# Designing a minibinder against a DNA methyltransferase

The target is a DNA methyltransferase from Hyphomicrobiales.

Target sequence: MTAWPFGAMPMFSFDVVMADPPWSFDNWSEGGNAKNAKAQYDCMPTPDIKRLPVGHLAAGDCWLWLWATYPMLPDAIEVMDAWGFRYVTAGPWVKRGTSGKLAMGTGYVLRSCSEIFLIGKNGEPKTHARDVRNVLEAPRREHSRKPDEAYAMAEKLFGPGRRADLFSRETRPGWTSWGNESTKFDEVAA

Starting binder sequence: MSEELFEFNIKFGKAVSGDKKKQIAHAKRVLKNAGYSEEIREKAIEIIKKPKIDDDKLIKLLEKR

Computed backbone of the complex, before any changes:
């Protein structure tokens, strides 16, 4: 490991990890669009995401909630494996606008109205609820901001414990935040 | 993350790994798969075995190789 990226986060101690990597979308060559070069500048290539020592954070029993997009699903499965987590299941985050209609995003084959979350595990962690469905319905928020409902769902499903929030955009009680923009959506502190 | 929020998250979570044996077994797998030498892995496990892990010592050890 060239440098420990997670600051004061304790090693081998987290019971839950949520991660929202800045996926690099590589379909440029088929429909190439140089206009999106700025958006690509803020992304991280899959090999760099795989090299992050996320497995060093996990306790012996640990749940992973990994955000992805549908085009990056194959890469997300590779990242989960590289981090040391076994795939368990996945579900969509179905996005709706203020009108209640499904969002109409971009996409080459299908227009995007959802993102995917993957659930992985290390060891044999237990779930703490039996009534959590595999569909997350929540309105979209600011660009790249994930819904509070996801954190509530993870807390209900995975139960109490030490929780890491990687690539987060705001701090939350019960979650140890890490990321370049981890306080971006916090209320003003200074 | 503020130190106060960090301590809050630690205080309201489970104790640091409820099963030291599982923590050590997982650490052995992760460190081997990451390509650390046997010497570094053995030193790391001695640090991890302690009831309270000295995270700074562990970070310094693993950053070198």
């Amino acid at each position: 490991m060239t440098a420990w990226p997670f600051g004061a986060m304790p090693m081998f101690s987290f019971d839950v990890v949520m991660a929202d990597p800045p996926w690099s979308f590589d379909n440029w060559s088929e429909g190439g669009n140089a206009k999106n070069a700025k958006a690509q500048y803020d992304c991280m290539p899959t090999p760099d995401i795989k090299r992050l020592p996320v497995g060093h954070l996990a306790a012996g029993d640990c749940w992973l909630w990994l955000w992805a997009t549908y085009p990056m699903l194959p890469d997300a499965i590779e990242v989960m494996d590289a981090w040391g987590f076994r795939y368990v299941t996945a579900g969509p985050w179905v996005k709706r606008g203020t009108s209640g209609k499904l969002a109409m995003g971009t996409g080459y084959v299908l227009r995007s109205c959802s993102e995917i979350f993957l659930i992985g595990k290390n060891g044999e962690p237990k779930t703490h609820a039996r009534d959590v469905r595999n569909v997350l319905e929540a309105p979209r928020r600011e660009h790249s901001r994930k819904p509070d409902e996801a954190y509530a769902m993870a807390e209900k499903l995975f139960g109490p414990g030490r929780r890491a929030d990687l690539f987060s955009r705001e701090t939350r009680p019960g979650w140890t935040s890490w990321g370049n923009e981890s306080t971006k959506f916090d209320e003003v502190a200074a | 993350m503020s130190e106060e929020l960090f301590e809050f998250n630690i205080k309201f979570g489970k104790a640091v790994s409820g099963d030291k044996k599982k923590q050590i077994a997982h650490a052995k797998r992760v460190l081997k798969n990451a390509g650390y030498s046997e010497e570094i892995r053995e030193k790391a496990i001695e640090i991890i075995k302690k009831p309270k892990i000295d995270d700074d010592k562990l970070i310094k050890l693993l950053e070198k190789r």

Every structure here, and every gain, loss or lack of change in binding, is a computational estimate rather than a measurement.

## The binder's first helix

Problem: What does K14Q, in the binder's first helix, do to binding?

Solution: Predicted binding stays about the same. K14 only grazes target D15, P160, G161 and R162, and glutamine finds no lasting partner. Although the pose shifts, the positive charge seems to contribute little. The starting design remains the parent sequence, on which the next step builds.

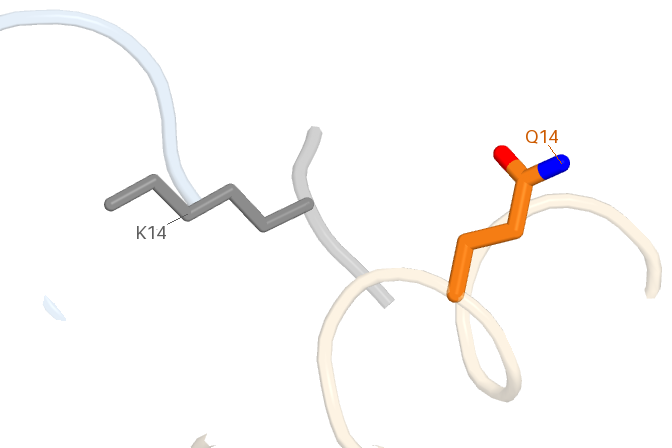
K14Q, with the old binder laid onto the new pose, the old side chain gray and the new one orange; target residues, blue in close-ups, are too distant to appear. The close-ups each come from a single predicted structure, whose polar contacts are dashed; only those that persist from model to model count as bonds in the text.

Problem: How do V16L and A34S, on the same helix, fare together?

Solution: The pair is predicted to strengthen binding, and both enter the parent sequence. Position 16 has no stable target contact as valine or leucine, and position 34 just brushes target H56 before and after. The pose shifts, however, and binder Y36 gains a hydrogen bond to H56. That may explain the gain, but neither substitution can be credited alone.

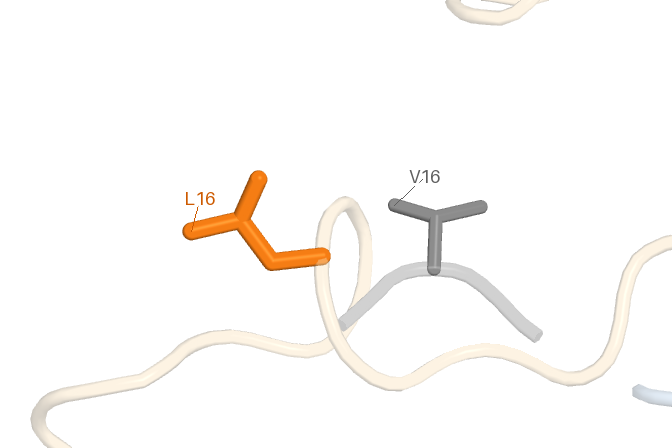
V16L, with the old binder overlaid on the new pose and no target residue near enough to show.

Problem: What follows from H26N, further along this helix?

Solution: The modelled interaction gets much weaker, so H26 stays. This histidine rests against target F12, A58 and N122, and hydrogen-bonds to N122 and the backbone of G55 and A58. With asparagine, the binder cannot be placed reliably. Asparagine can also form hydrogen bonds, but probably lacks the reach and ring surface to serve all these partners.

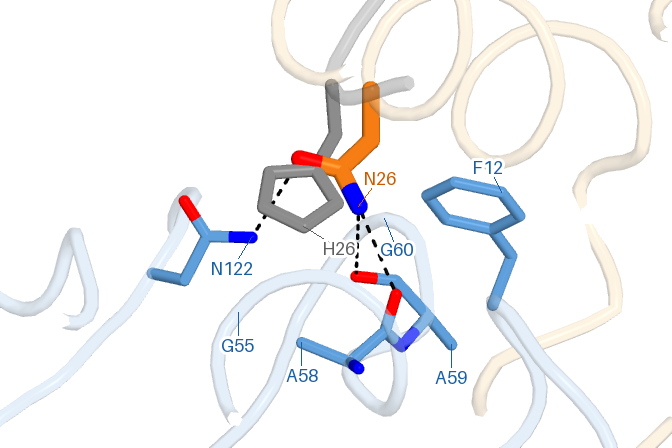
H26N among target F12, G55, A58, A59, G60 and N122.

## Around target M11 and F12

Problem: What is the effect of I53Y, in the loop before the binder's third helix?

Solution: It is computed to be unfavorable and is dropped. Isoleucine makes only glancing contact with target M11, whereas tyrosine hydrogen-bonds to the M11 backbone and to target S13. These contacts do not explain the loss, and they show that added hydrogen bonds need not improve a design.

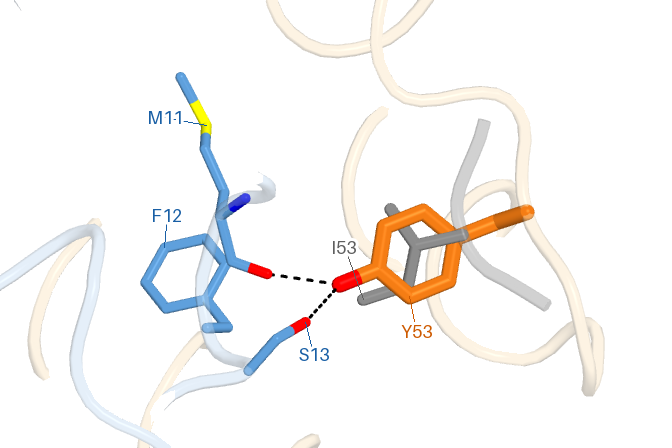
I53Y beside target M11, F12 and S13.

Problem: How does the binder respond to L31Q in its first helix?

Solution: It is predicted to bind far worse, and the parent sequence keeps L31. Leucine lies against the ring of target F12, while the glutamine variant has no dependable binding position. A polar amide is probably a poor neighbor for that ring, since burying it costs hydrogen bonds to water.

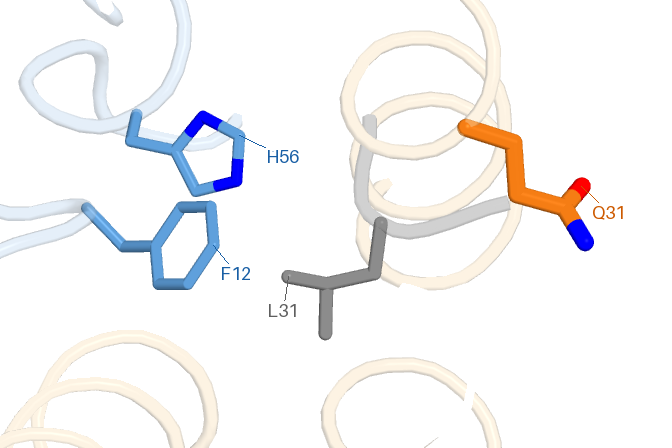
L31Q with target F12 and H56.

Problem: What about D55Q, in the binder's third helix?

Solution: The modelled interaction gets stronger, and Q55 is carried forward. Aspartate touches target P10 and hydrogen-bonds to the backbone of M11. Glutamine keeps both contacts and adds a bond to the backbone of target M9, plausibly because its longer side chain can donate hydrogen bonds as well as accept them. Elsewhere, binder H26 gains contact with target A59, and binder L58 loses contact with F12.

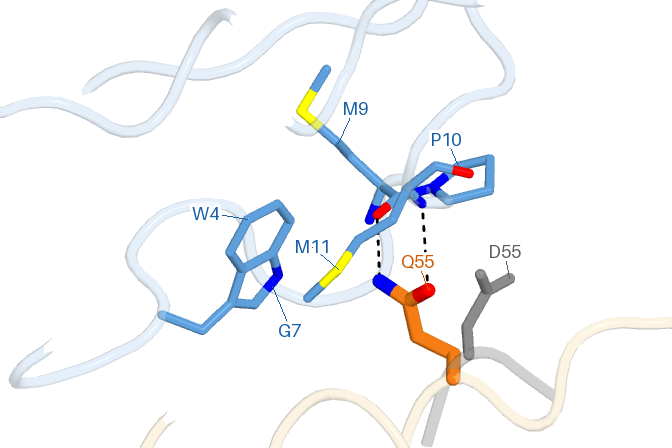
D55Q alongside target W4, G7, M9, P10 and M11.

## The target's F12 and D61 loops

Problem: What happens with K22L and R29H in the binder's first helix, plus Y36F in the following loop?

Solution: Together they are predicted to weaken binding greatly, and none is kept. In the parent sequence, K22 forms a salt bridge with target D61, R29 hydrogen-bonds to target N122, and Y36 touches target M1 and hydrogen-bonds to H56. The variant's placement is uncertain. Leucine lacks the charge, histidine is shorter and phenylalanine lacks the hydroxyl, so any of them could contribute.

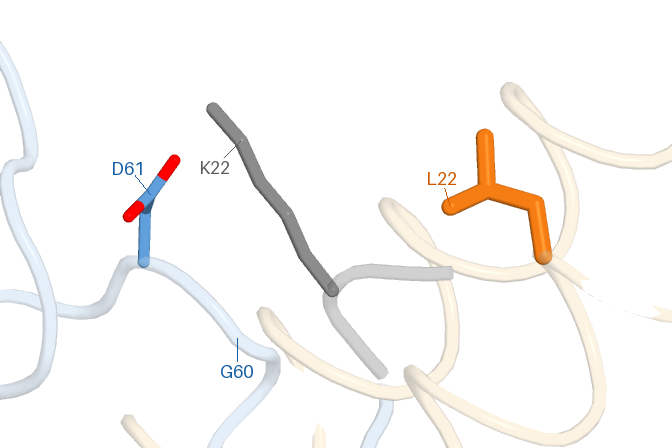
K22L near target G60 and D61, with the variant superimposed on the earlier pose.

Problem: Does Q23Y, in the binder's first helix, change binding?

Solution: It is computed to be highly unfavorable, so Q23 remains. Glutamine sits against target F12 and hydrogen-bonds to its backbone, whereas tyrosine yields no trustworthy arrangement of the complex. The bulky, rigid ring may be unable to fit here while preserving that bond.

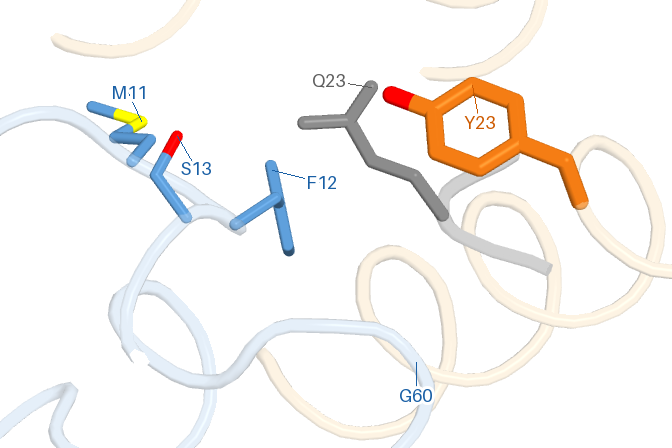
Q23Y with target M11, F12, S13 and G60, the variant laid onto the earlier pose.

Problem: What comes of pairing A27M in the binder's first helix with I48V in its second?

Solution: The variant is predicted to bind worse and is set aside. Both original residues touch target F12. Methionine maintains contact, but the shorter valine does not, and the hydrogen bond from binder Y36 to target H56 disappears. Redistributing bulk around F12 may spoil the fit, though this step cannot separate the two substitutions.

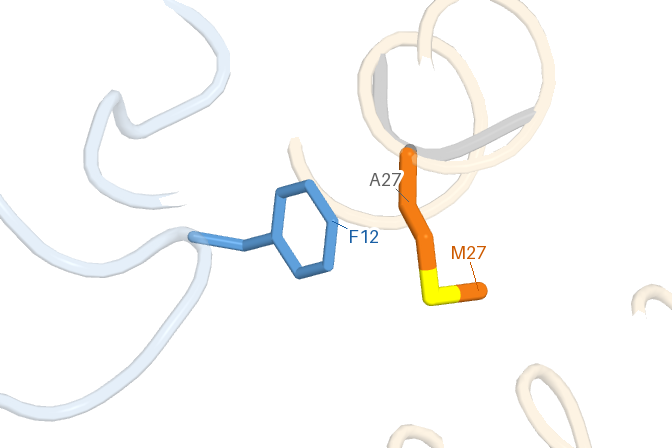
A27M next to target F12.

## The binder's third and first helices

Problem: Where do Q55R and I59Q, both in the third helix, leave the design?

Solution: Modelled binding is essentially unchanged, and the parent sequence stands. Arginine still touches target P10 and adds A8, but trades the backbone bonds to M9 and M11 for one to G7. Q59 retains isoleucine's contact with target W4 and adds M11. Meanwhile, binder L58 regains F12 and binder L62 loses M11. The gains and losses may roughly cancel.

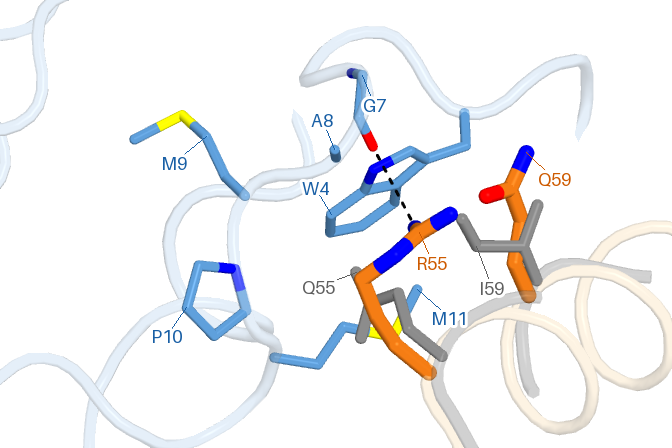
Q55R and I59Q with target W4, G7, A8, M9, P10 and M11.

Problem: What does L58Q do on that same helix?

Solution: It is predicted to weaken binding sharply, so L58 is retained. Leucine nestles against target M11, and with glutamine the binder has no well-defined position on the target. As at binder position 31, a polar group appears ill-suited to the hydrophobic patch formed by M11 and F12.

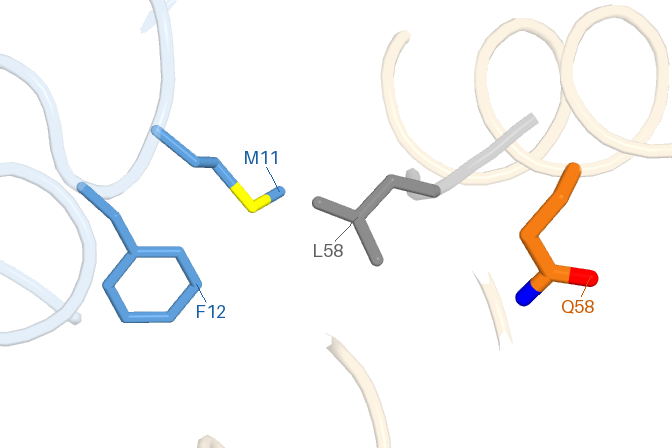
L58Q beside target M11 and F12, with the variant overlaid on the earlier pose.

Problem: How do S2D, I10S and L16V, all in the binder's first helix, act together?

Solution: This design is predicted to bind better and becomes the parent sequence, restoring the original V16. None of these positions holds a target contact before or after, so direct contacts do not explain the gain. Elsewhere, binder Q23 shifts its packing from target F12 to A59, which binder H26 leaves. Binder Q55 settles against M11 but loses its bond to M9, and binder L58 reaches F12 again.

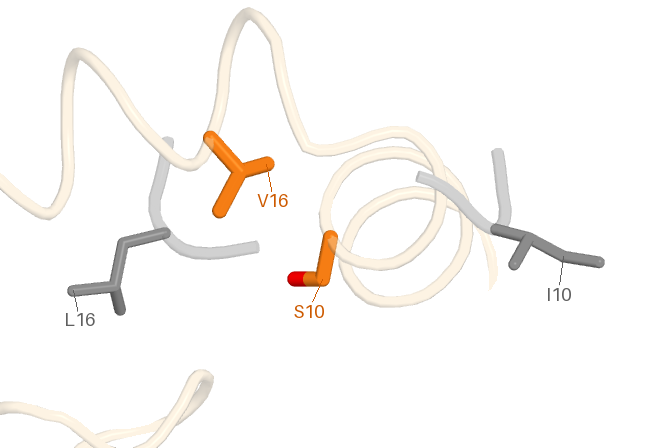
I10S and L16V, with the old binder superimposed on the new pose and no target residue in range.

Problem: What results from L31M in the binder's first helix with L58K in its third?

Solution: The modelled interaction becomes far weaker, and both are discarded. In the parent sequence, L31 now only skims target F12 and H56, while L58 presses against M11 and F12. The variant cannot be positioned with confidence. A charge at this hydrophobic patch is a likely cause, consistent with L58Q, but L31M may contribute too.

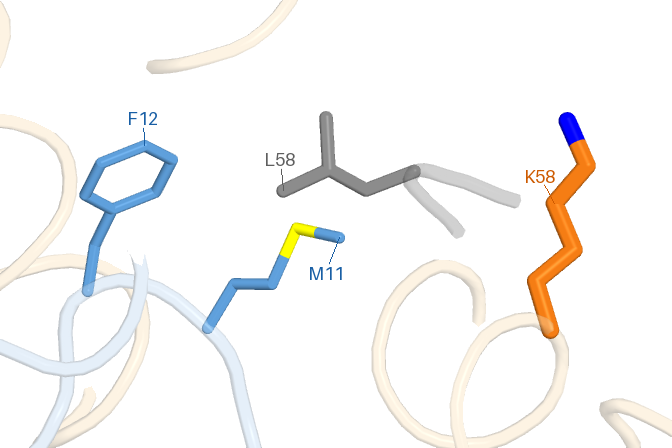
L58K near target M11 and F12, with the variant laid onto the earlier pose.

## Target G55 to D61 and the N-terminal loop

Problem: What is the outcome of H26S in the binder's first helix with K64L at its tail?

Solution: The pair is computed to be strongly unfavorable and is not adopted. Serine keeps contact with target G60 and the bond to N122, and it bonds to the A59 backbone. However, it loses histidine's packing against F12 and A58 and its backbone bonds to G55 and A58. L64 gives up lysine's faint contact with target M1 and T2. Among other rearrangements, binder E63 loses its bond to target W4. Given H26N, the missing ring is the likelier cause.

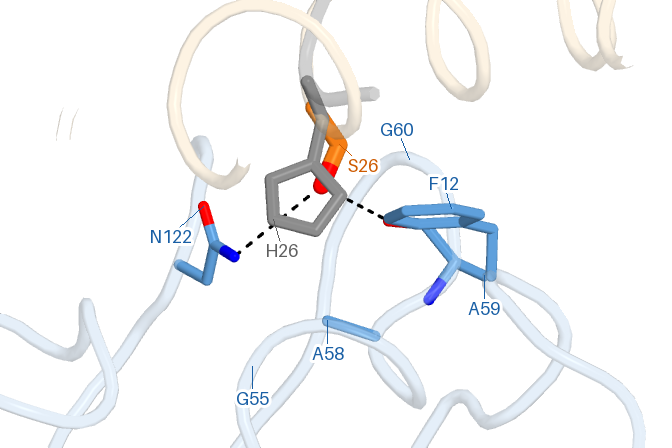
H26S surrounded by target F12, G55, A58, A59, G60 and N122.

Problem: How does the binder fare with K22Q in its first helix, plus L58F and E63K in its third?

Solution: It is predicted to bind much worse, leaving the parent sequence intact. Beforehand, K22 pairs with the charge of target D61, L58 meets target M11 and F12, and E63 lies against target A3 and W4, bonding to the W4 backbone. Afterward, no reliable complex emerges. The lost charge, larger ring and charge reversal are all plausible causes.

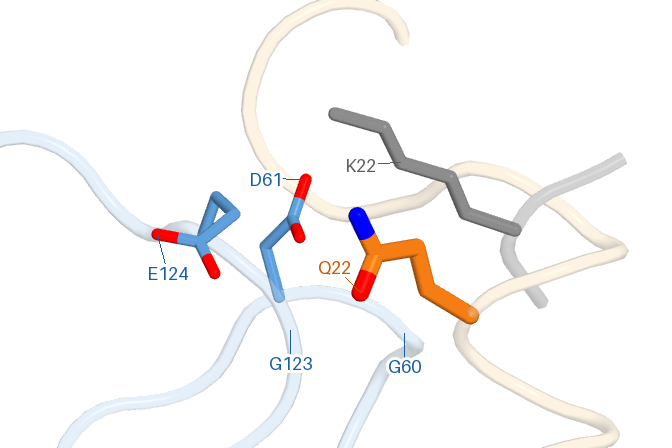
K22Q with target G60, D61, G123 and E124.

Problem: What effect does V30A have in the binder's first helix?

Solution: It is computed to be favorable and joins the parent sequence. Valine sits against target F12, G55 and H56, whereas alanine only lightly meets F12 and H56. Target H56 also switches its hydrogen bond from binder Y36 to S34. The smaller side chain may give H56 room to settle against the helix.

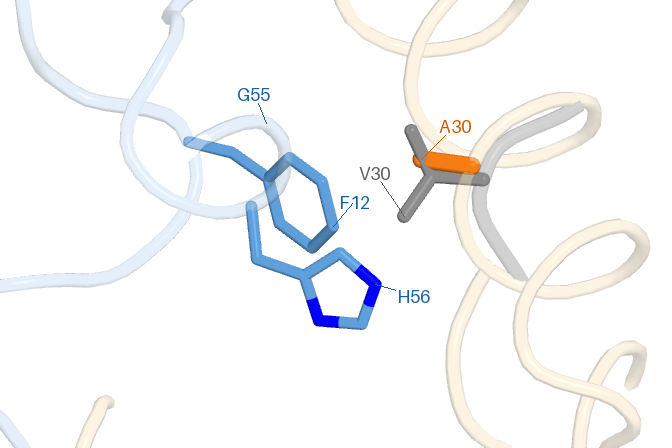
V30A facing target F12, G55 and H56.

Problem: What happens when I48V in the binder's second helix accompanies Q55P in its third?

Solution: Predicted binding is far weaker, and neither is kept. The binder adopts a different pose, in which V48 still touches target F12. Proline contacts target W4, giving up glutamine's packing against P10 and M11 and its bond to the M11 backbone. Proline cannot donate a hydrogen bond and constrains the backbone, which may matter here, although I48V could share responsibility.

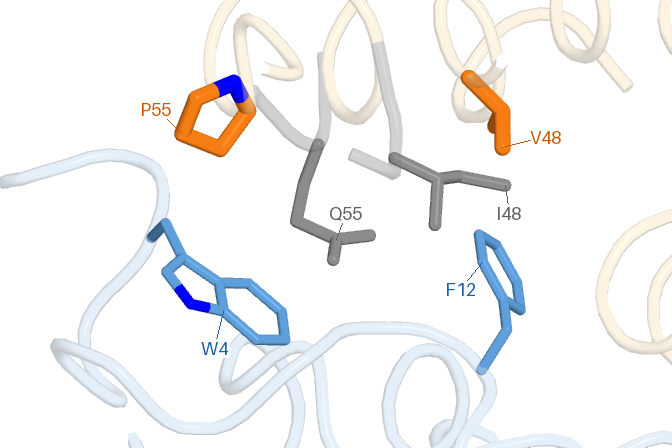
Q55P and I48V with target W4 and F12, the old binder overlaid on the new pose.

## The whole interface

The best design overall comes from the V30A step and is predicted to bind far better than the start, with a confidently modelled interface. It carries S2D, I10S, V30A, A34S and D55Q.

Final binder sequence: MDEELFEFNSKFGKAVSGDKKKQIAHAKRALKNSGYSEEIREKAIEIIKKPKIDQDKLIKLLEKR

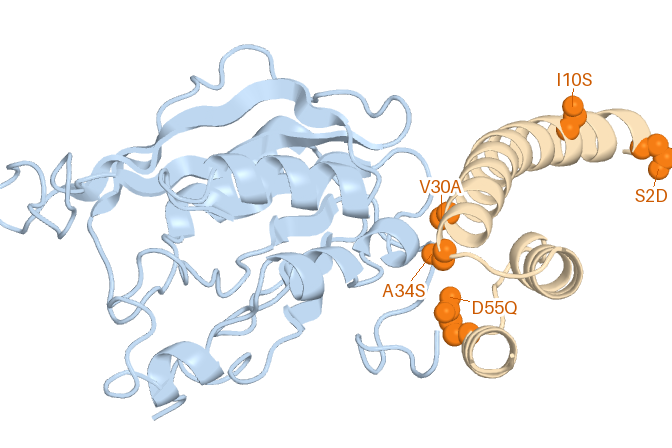
The final complex, with the target pale blue, the binder pale orange and side chains that differ from the start as orange spheres.

The predictions favor a nonpolar cradle for target M11 and F12. Binder A27, L31, I48 and L58 surround F12, L58 and L62 cover M11, and I59 extends the surface to target W4.

Around this patch, they favor well-placed polar groups. Histidine at binder position 26 combines ring packing with hydrogen bonds to target G55, A58 and N122. Binder Q23, Q55 and E63 bond to the target backbone at F12, M11 and W4, respectively, and binder K22 complements target D61. Near target H56, the preferred arrangement is a small alanine at position 30 with serine at 34. The evidence for K22, S34 and E63 is less direct, since those positions change only alongside others.

The predictions disfavor polar replacements for L31 or L58, shorter side chains in place of H26, and tyrosine at 23 or 53. Combinations that redistribute bulk around F12, remove the charge at 22 or put proline at 55 also fare poorly in the models.